The site on the sulfur carrier protein ThiS from an Anaerolineae bacterium poses a mixed chemical problem. Nonpolar side chains lie across its strands and loops, bordered by charged groups and exposed backbone, so a binder must cover a greasy surface while accommodating polar neighbours that would otherwise face water. The binder here is a helical miniprotein of 94 residues. All structures and changes in binding are computed predictions, not measurements.

Target sequence: MRPCLWDKDEMSRIHNVPVRVNDKWDVPWREGMTVRDVLTACEFTHHHIVVSVNGDLVPPDEYDSRPVAEGDQVKVVHIIGGG

Starting binder sequence: DNVSEKVLESLLWLADIIISIAENNGVDSEIIKELKRMVHDVKKSGSISKLRDLIRRLKSELYKAVKQNPDAEISEETLDDLFEIAEDILDKNS

This is the structural model for those sequences.
Amino acid sequence: MRPCLWDKDEMSRIHNVPVRVNDKWDVPWREGMTVRDVLTACEFTHHHIVVSVNGDLVPPDEYDSRPVAEGDQVKVVHIIGGG
Amino acid sequence: DNVSEKVLESLLWLADIIISIAENNGVDSEIIKELKRMVHDVKKSGSISKLRDLIRRLKSELYKAVKQNPDAEISEETLDDLFEIAEDILDKNS
Repeated sequence: MRPCLWDKDEMSRIHNVPVRVNDKWDVPWREGMTVRDVLTACEFTHHHIVVSVNGDLVPPDEYDSRPVAEGDQVKVVHIIGGG
Repeated sequence: DNVSEKVLESLLWLADIIISIAENNGVDSEIIKELKRMVHDVKKSGSISKLRDLIRRLKSELYKAVKQNPDAEISEETLDDLFEIAEDILDKNS
């Protein structure tokens, strides 16, 4: 499982704290990044899921408009098929 | 003792999802009706204490159903994660 994308060259250009996903993965943060971008980076785009950011629930209609900040804690729960 | 409308809407959306999971995993129809009445009561009151009671009751019913059904479509780990989200939201906003 390698859902989150980052490499040494990308990290060397980023002077900020990555977004943490499910306490397991780091997604390099960039200005303007949304919840949708985090989900896409982790390949969570084809499942029934529940998403929170720093303890705030993010419903599906907010994925494209909800920004994430550097260092945000994102939790994604898959509610169909054993998770 | 009342939560903001946005937080209330978010948690009730999550509660509806959890009730749907309960229906799909064999929770008795009379219990489902009671859970839906509790959702309605929370919507009318906006009460954080009633919202906490609803989440606590959902938790109790879901874990019981999953433990009694080895073929349940949802795991205890997934329930742990769902209720952790719900409880974090409640704790942050109370």

The starting binder meets the target through helices 1 and 4. On helix 1, Ser10 and Trp13 rest against target Leu57, with Trp13 extending over Pro59 and Pro60, while Leu14 meets target Val50 and Ile21 meets target Ile79. On helix 4, Asp81, Leu82, Ile85 and Ile89 together cover target Val50, Ser52, Leu57, Lys75, Val77 and Ile79. Binder Lys6, Glu84 and Lys92 form salt bridges with target Glu62, Lys75 and Asp56, respectively. Every mutation is in the binder, and each mutant is built from and compared with the reference, the best design up to that point.

The mutant combining Glu9Arg and Glu84Tyr ranks higher than the starting design and becomes the reference. Position 9, on helix 1, has no stable target contact before or after. Tyr84 gives up the salt bridge to target Lys75, which now pairs with binder Asp81, and binder Trp13 gains contact with target Val50, although the salt bridges of binder Lys6 and Lys92 disappear. Neither new side chain engages the target steadily, so the benefit may be indirect, and it cannot be assigned to either mutation.

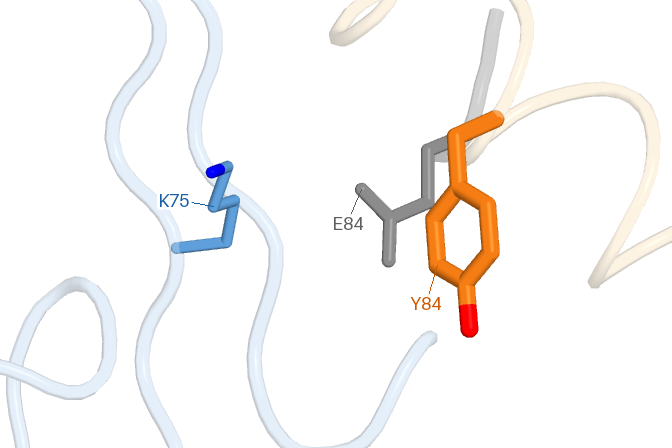
Glu84Tyr is shown with target Lys75, with the old side chain in gray, the new one in orange and the target residue in blue. Each close-up shows one of several predicted models, with close polar atoms joined by dashes; a bond that most other predictions lack is treated as absent in the text.

Predicted affinity is far lower with Leu14Phe, Glu73Arg and Thr78Ile. Leu14 spans target Val50 and Leu57, whereas the larger phenylalanine keeps only Leu57. Loop residue 73 remains marginal to the target's C-terminal tail, and position 78 on helix 4 goes from grazing target Val77 and His78 to resting on Ile79. A new salt bridge from binder Arg9 to target Glu62 does not rescue the mutant, and the lost Val50 contact is one plausible cost.

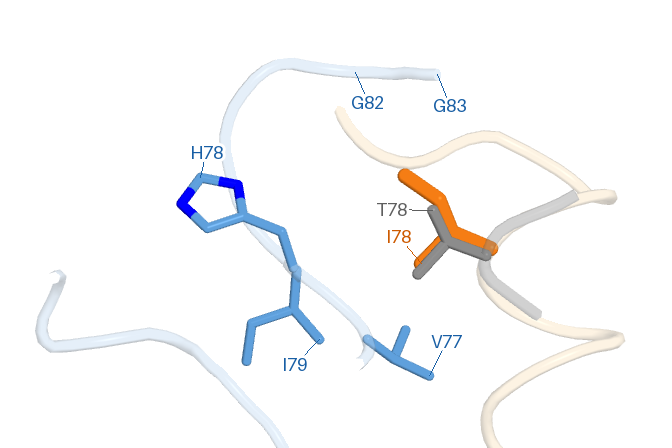
Thr78Ile is shown with target Val77, His78 and Ile79.

Glu73Gln with Asp81His ranks far lower, and the binder can no longer be placed reliably on the target. In the reference, Asp81 lies against target Val77 and Lys75 and pairs with the lysine's charge, while Glu73 only brushes the tail. A mostly neutral histidine would not preserve that salt bridge, which may contribute to the decline.

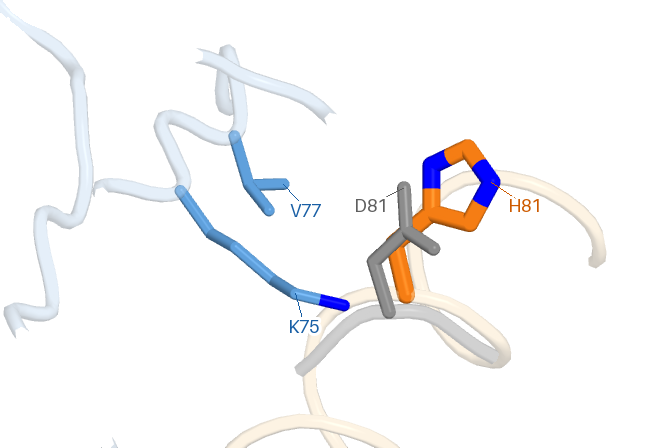
Asp81His is shown with target Lys75 and Val77.

Together, Ser10Phe, Ile21Val and Asp81Glu are expected to hurt binding greatly. The modelled complex is too uncertain to supply new contacts, but the old ones suggest possible strains. Phenylalanine adds bulk where a small serine meets target Leu57, valine shortens the reach toward target Ile79, and glutamate keeps the charge facing target Lys75 but carries it farther from the helix.

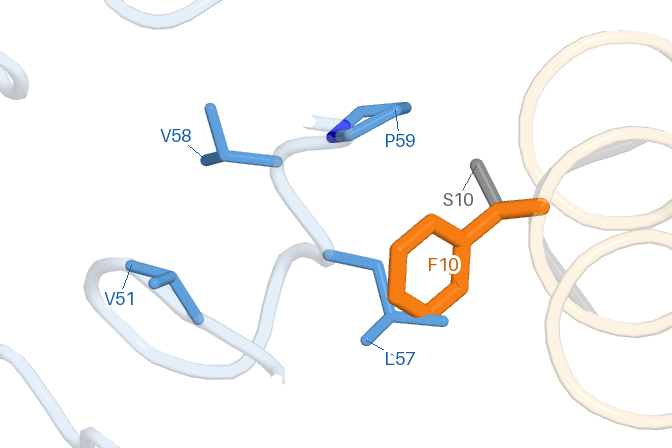
Ser10Phe, laid onto the reference pose, is shown with target Val51, Leu57, Val58 and Pro59.

The mutant carrying Leu14Ile, Glu73Gln and Asp88Gln ranks far below the reference. Ile14 retains target Leu57 but loses Val50, as phenylalanine does. Positions 73 and 88 stay at the fringe, near the target's tail and Gly55, respectively. Isoleucine matches leucine in size but branches closer to the backbone, so the result suggests that shape matters at position 14 in addition to hydrophobicity.

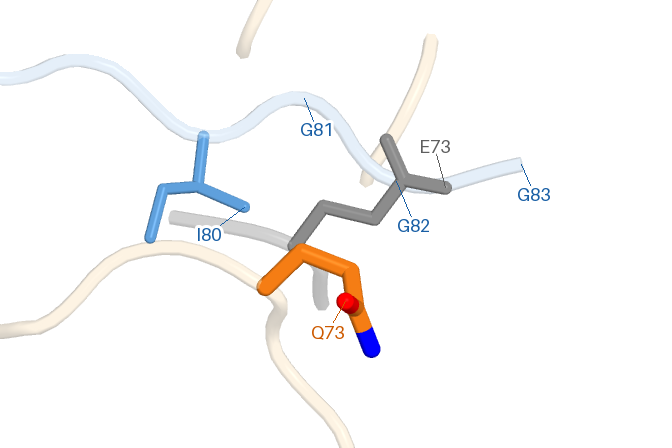
Glu73Gln is shown with target Ile80 through Gly83.

With Leu82Phe and Asp88Tyr, predicted affinity is much lower, and no dependable binding arrangement emerges. Leu82 sits on the target's strand residues Val50 and Val77 in the reference, while Asp88 only skims target Gly55. A rigid aromatic ring may fit poorly against the valines, although a cost from the tyrosine cannot be excluded.

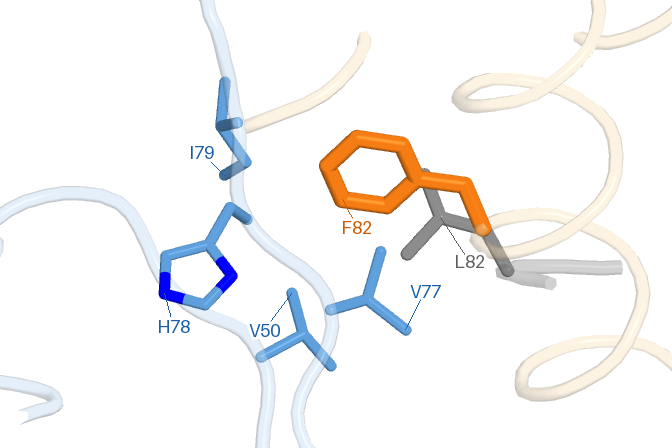
Leu82Phe is shown with target Val50, Val77, His78 and Ile79.

Thr78Ser paired with Leu82Asp also ranks far lower and leaves the binder's placement unresolved. Thr78 has only glancing contact with target Val77 and His78, which makes position 82 the likelier source. Aspartate there would have to shed water to face the target's valines, which offer neither a countercharge nor a side-chain hydrogen bond in return.

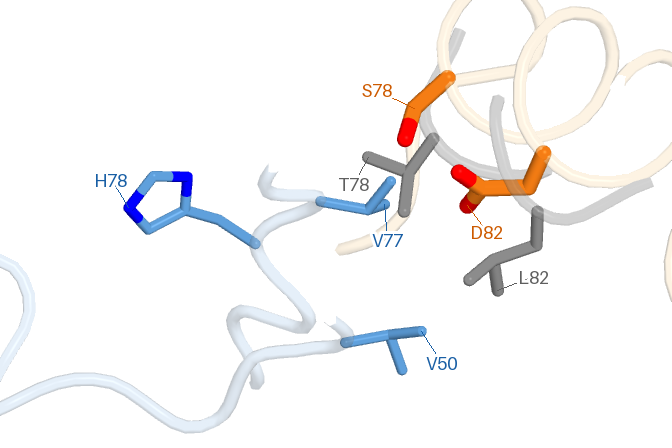
Leu82Asp and Thr78Ser, laid onto the reference pose, are shown with target Val50, Val77 and His78.

The combination of Arg56Lys, Glu73Lys and Thr78Glu is expected to hurt severely, and it yields no trustworthy model of the complex. Binder Arg56, on helix 3, has no lasting target contact in the reference, and the other two positions are peripheral. The mutations reverse one charge near the target's tail and add another near its Val77, but the contacts do not explain so large a drop.

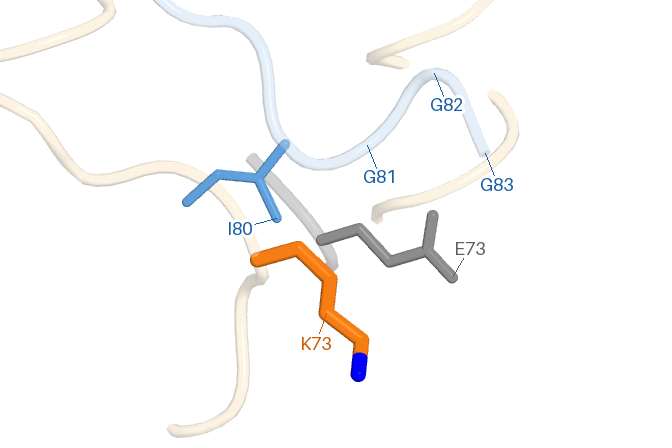
Glu73Lys is shown with target Ile80 through Gly83.

Glu73Arg with Leu82Val gives a far lower predicted affinity and an uncertain binding geometry. Valine keeps position 82 nonpolar, but it is shorter than leucine and less favorable in a helix, so it may cover target Val50 and Val77 poorly. Its effect cannot be separated from that of the charge reversal in the binder's loop.

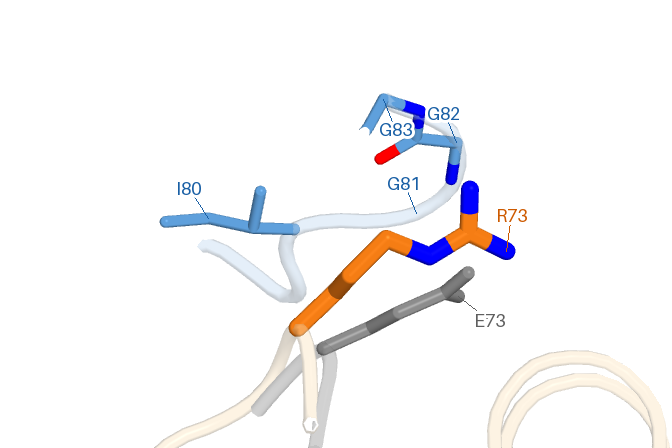
Glu73Arg is shown with target Ile80 through Gly83.

When the same positions carry Glu73Gln and Leu82Ala, the mutant again ranks far lower and cannot be positioned with confidence. Alanine suits a helix but removes most of the side chain that meets the target's valines, which is consistent with a need to fill that space. Glu73 changes here too, so its faint contact with the tail is no proof that it is dispensable.

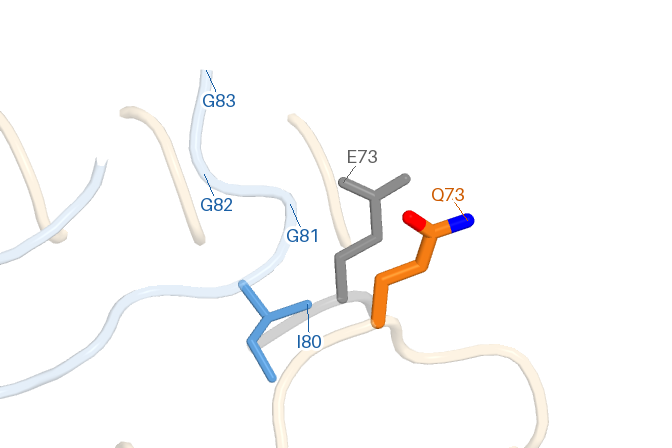
Glu73Gln is shown alongside target Ile80, Gly81, Gly82 and Gly83.

The mutant carrying Ile48Ala, Ile89Thr and Lys92Asn has a higher predicted affinity, and all three mutations pass into the reference. Ile89 offers only nonpolar contact with target Leu57. Thr89 keeps that contact and adds hydrogen bonds to the backbone of target Gly55 and Leu57, including a bond from its own backbone to Gly55. Where Lys92 grazes target Asn54 and Gly55, Asn92 forms a hydrogen bond with target Asp56. Elsewhere, binder Lys6 regains its salt bridge to target Glu62, and binder Ser10 and Asp88 settle against target Pro59 and Gly55, respectively. Short polar side chains appear to suit this loop because they can partner its exposed polar groups. Position 48, on helix 3, has no steady target contact in either form, but an indirect contribution remains possible.

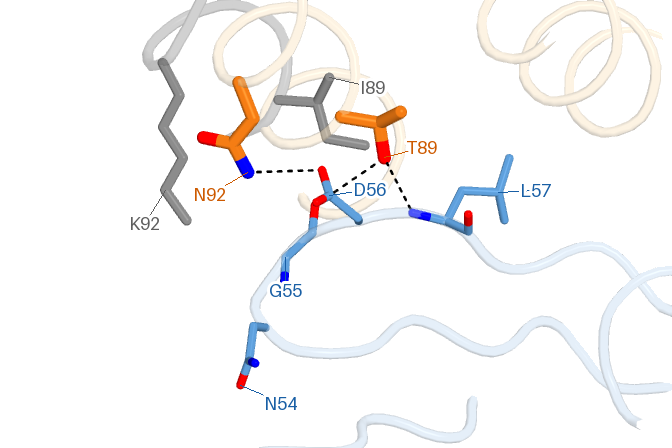
Ile89Thr and Lys92Asn are shown with target Asn54, Gly55, Asp56 and Leu57.

Against this new reference, Leu14Val, Asn24Tyr and Glu73Leu rank far lower. Val14 holds target Leu57 but loses Val50, repeating the pattern of phenylalanine and isoleucine. Positions 24 and 73 make no persistent target contact before or after. Binder Ile85 picks up target Val50 and binder Asn92 bonds to the backbone of target Gly55, but these gains apparently do not replace the fit of leucine.

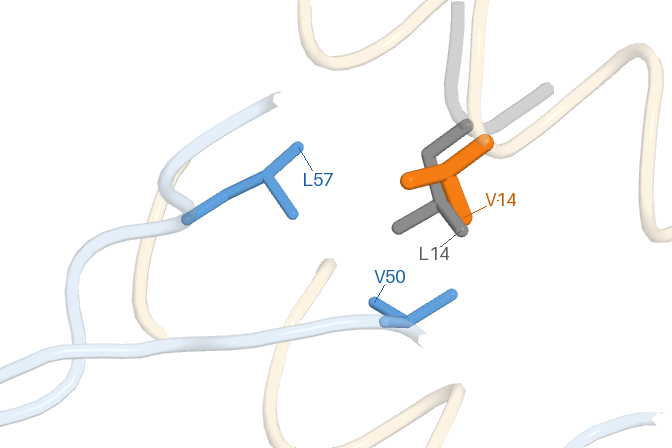
Leu14Val is shown with target Val50 and Leu57.

Ser20Asn, Ser60Arg and Asp88Glu leave predicted affinity essentially unchanged and are not carried forward. Binder positions 20 and 60, on helices 1 and 3, do not engage the target steadily in either form. Glu88 lies against target Gly55 as aspartate does and keeps the same charge, which fits the neutral result.

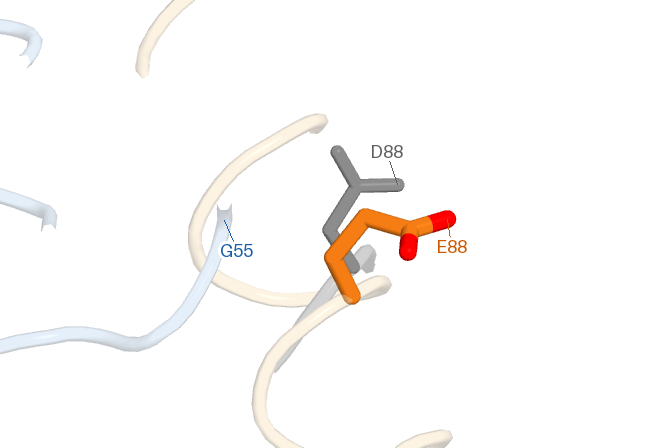
Asp88Glu is shown with target Gly55.

A large fall in predicted affinity accompanies Ser20Phe, Asn24Trp and Leu82Gln, and the binder's position becomes ambiguous. The aromatic residues replace helix 1 side chains that have no stable target contact. Glutamine puts a polar amide where leucine meets target Val50 and Val77, a plausible penalty, although the added rings may also interfere.

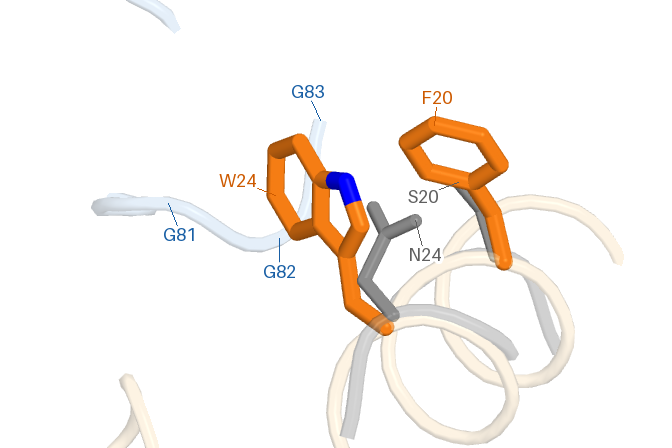
Asn24Trp and Ser20Phe, laid onto the reference pose, are shown with target Gly81, Gly82 and Gly83.

Leu11Ile with Ile85Leu ranks lower. Position 11 on helix 1 stays in faint contact with target Leu57. Leu85 keeps the isoleucine's contacts with target Ser52 and Leu57 and adds Val50, Lys75 and Val77. However, binder Trp13 loses target Leu57, binder Asp81 loses its close packing against target Lys75, and binder Lys6 trades its salt bridge for a position near the like charge of target Arg66. Broader contact at one position seems to come at the expense of the fit elsewhere.

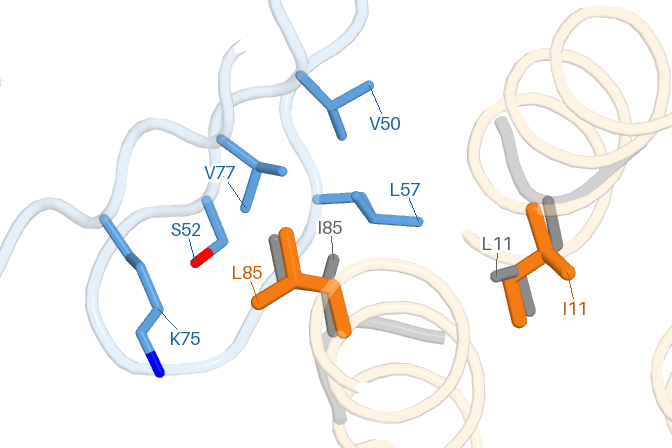
Ile85Leu and Leu11Ile are shown with target Val50, Ser52, Leu57, Lys75 and Val77.

Leu11Phe and Asn93Val together are expected to hurt greatly. Despite its size, Phe11 still only brushes target Leu57. Val93, on helix 4, cannot make the hydrogen bond that asparagine forms with target Asp56, and binder Leu82 loses target Val77 while binder Ile85 gains target Val50. Either loss could contribute to the outcome.

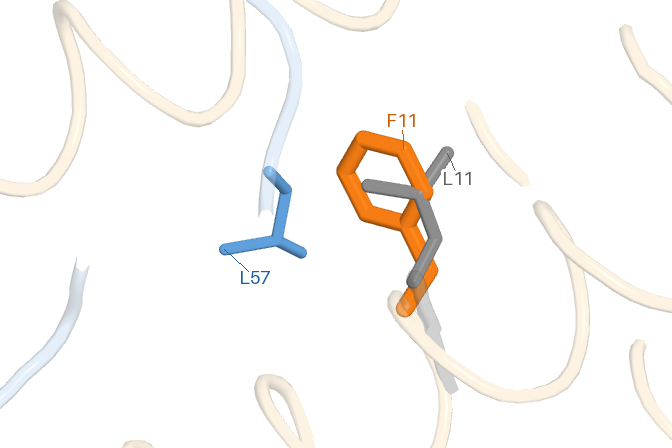
Leu11Phe is shown with target Leu57.

Predicted affinity is far lower for Ile21Ser, Thr89Val and Lys92's replacement now changed as Asn92Tyr. Ser21 retains little of the isoleucine's contact with target Ile79. Valine resembles threonine in shape and still meets target Leu57, but it lacks the hydroxyl, and the hydrogen bonds to the target backbone disappear. Tyr92 loses the bond to target Asp56, which binder Lys6 now pairs with in place of Glu62, and binder Ser10 and Asp88 lose their hold on target Pro59 and Gly55. This supports a role for hydrogen bonding at the loop, although the change at position 21 may share responsibility.

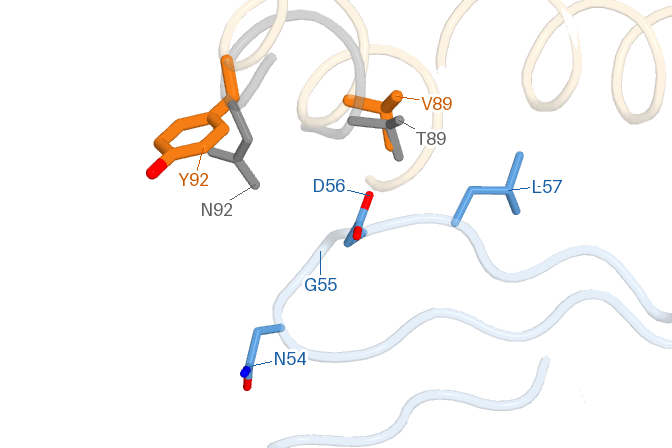
Thr89Val and Asn92Tyr are shown with target Asn54, Gly55, Asp56 and Leu57.

The best design overall carries Glu9Arg, Ile48Ala, Glu84Tyr, Ile89Thr and Lys92Asn. It ranks far higher than the starting binder, and its interface is predicted with confidence.

Final binder sequence: DNVSEKVLRSLLWLADIIISIAENNGVDSEIIKELKRMVHDVKKSGSASKLRDLIRRLKSELYKAVKQNPDAEISEETLDDLFYIAEDTLDNNS

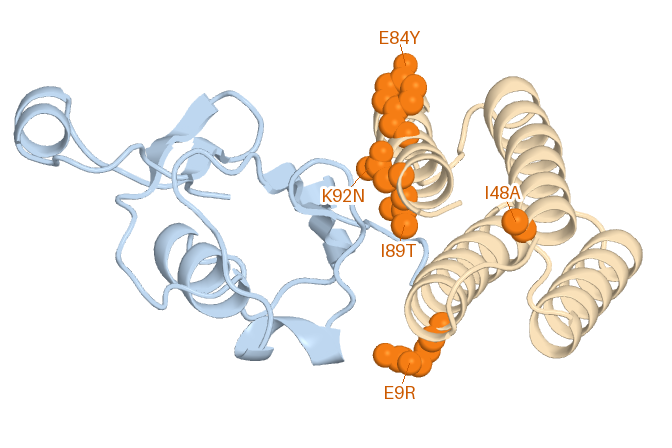
The whole final complex is shown with the target in pale blue, the binder in pale orange and the side chains that differ from the start as orange spheres.

For this target, the predictions favor a closely fitted nonpolar centre. Binder Leu14 spans target Val50 and Leu57, binder Leu82 spans target Val50 and Val77, and binder Ile85 covers target Ser52 and Leu57. The broad ring of Trp13 and the small Ser10 extend this surface toward target Pro59, and Ile21 reaches target Ile79. Around the centre, the predictions favor short hydrogen-bonding side chains, with Thr89 facing the backbone of target Gly55 and Leu57 and with Asn92 and Asn93 facing target Asp56. They also favor complementary charges, with Asp81 opposite target Lys75 and Lys6 opposite target Glu62.

Because the mutations come in groups, the preferences at single positions remain inferences. With that limit, the predictions argue against aromatic or beta-branched residues at position 14, against smaller, aromatic or polar residues at position 82, and against trading the short polar groups at the end of helix 4 for nonpolar or bulky ones. They also support keeping Asp81 and Glu73, since every mutant that alters either ranks far lower, although the contacts offer no clear reason for Glu73.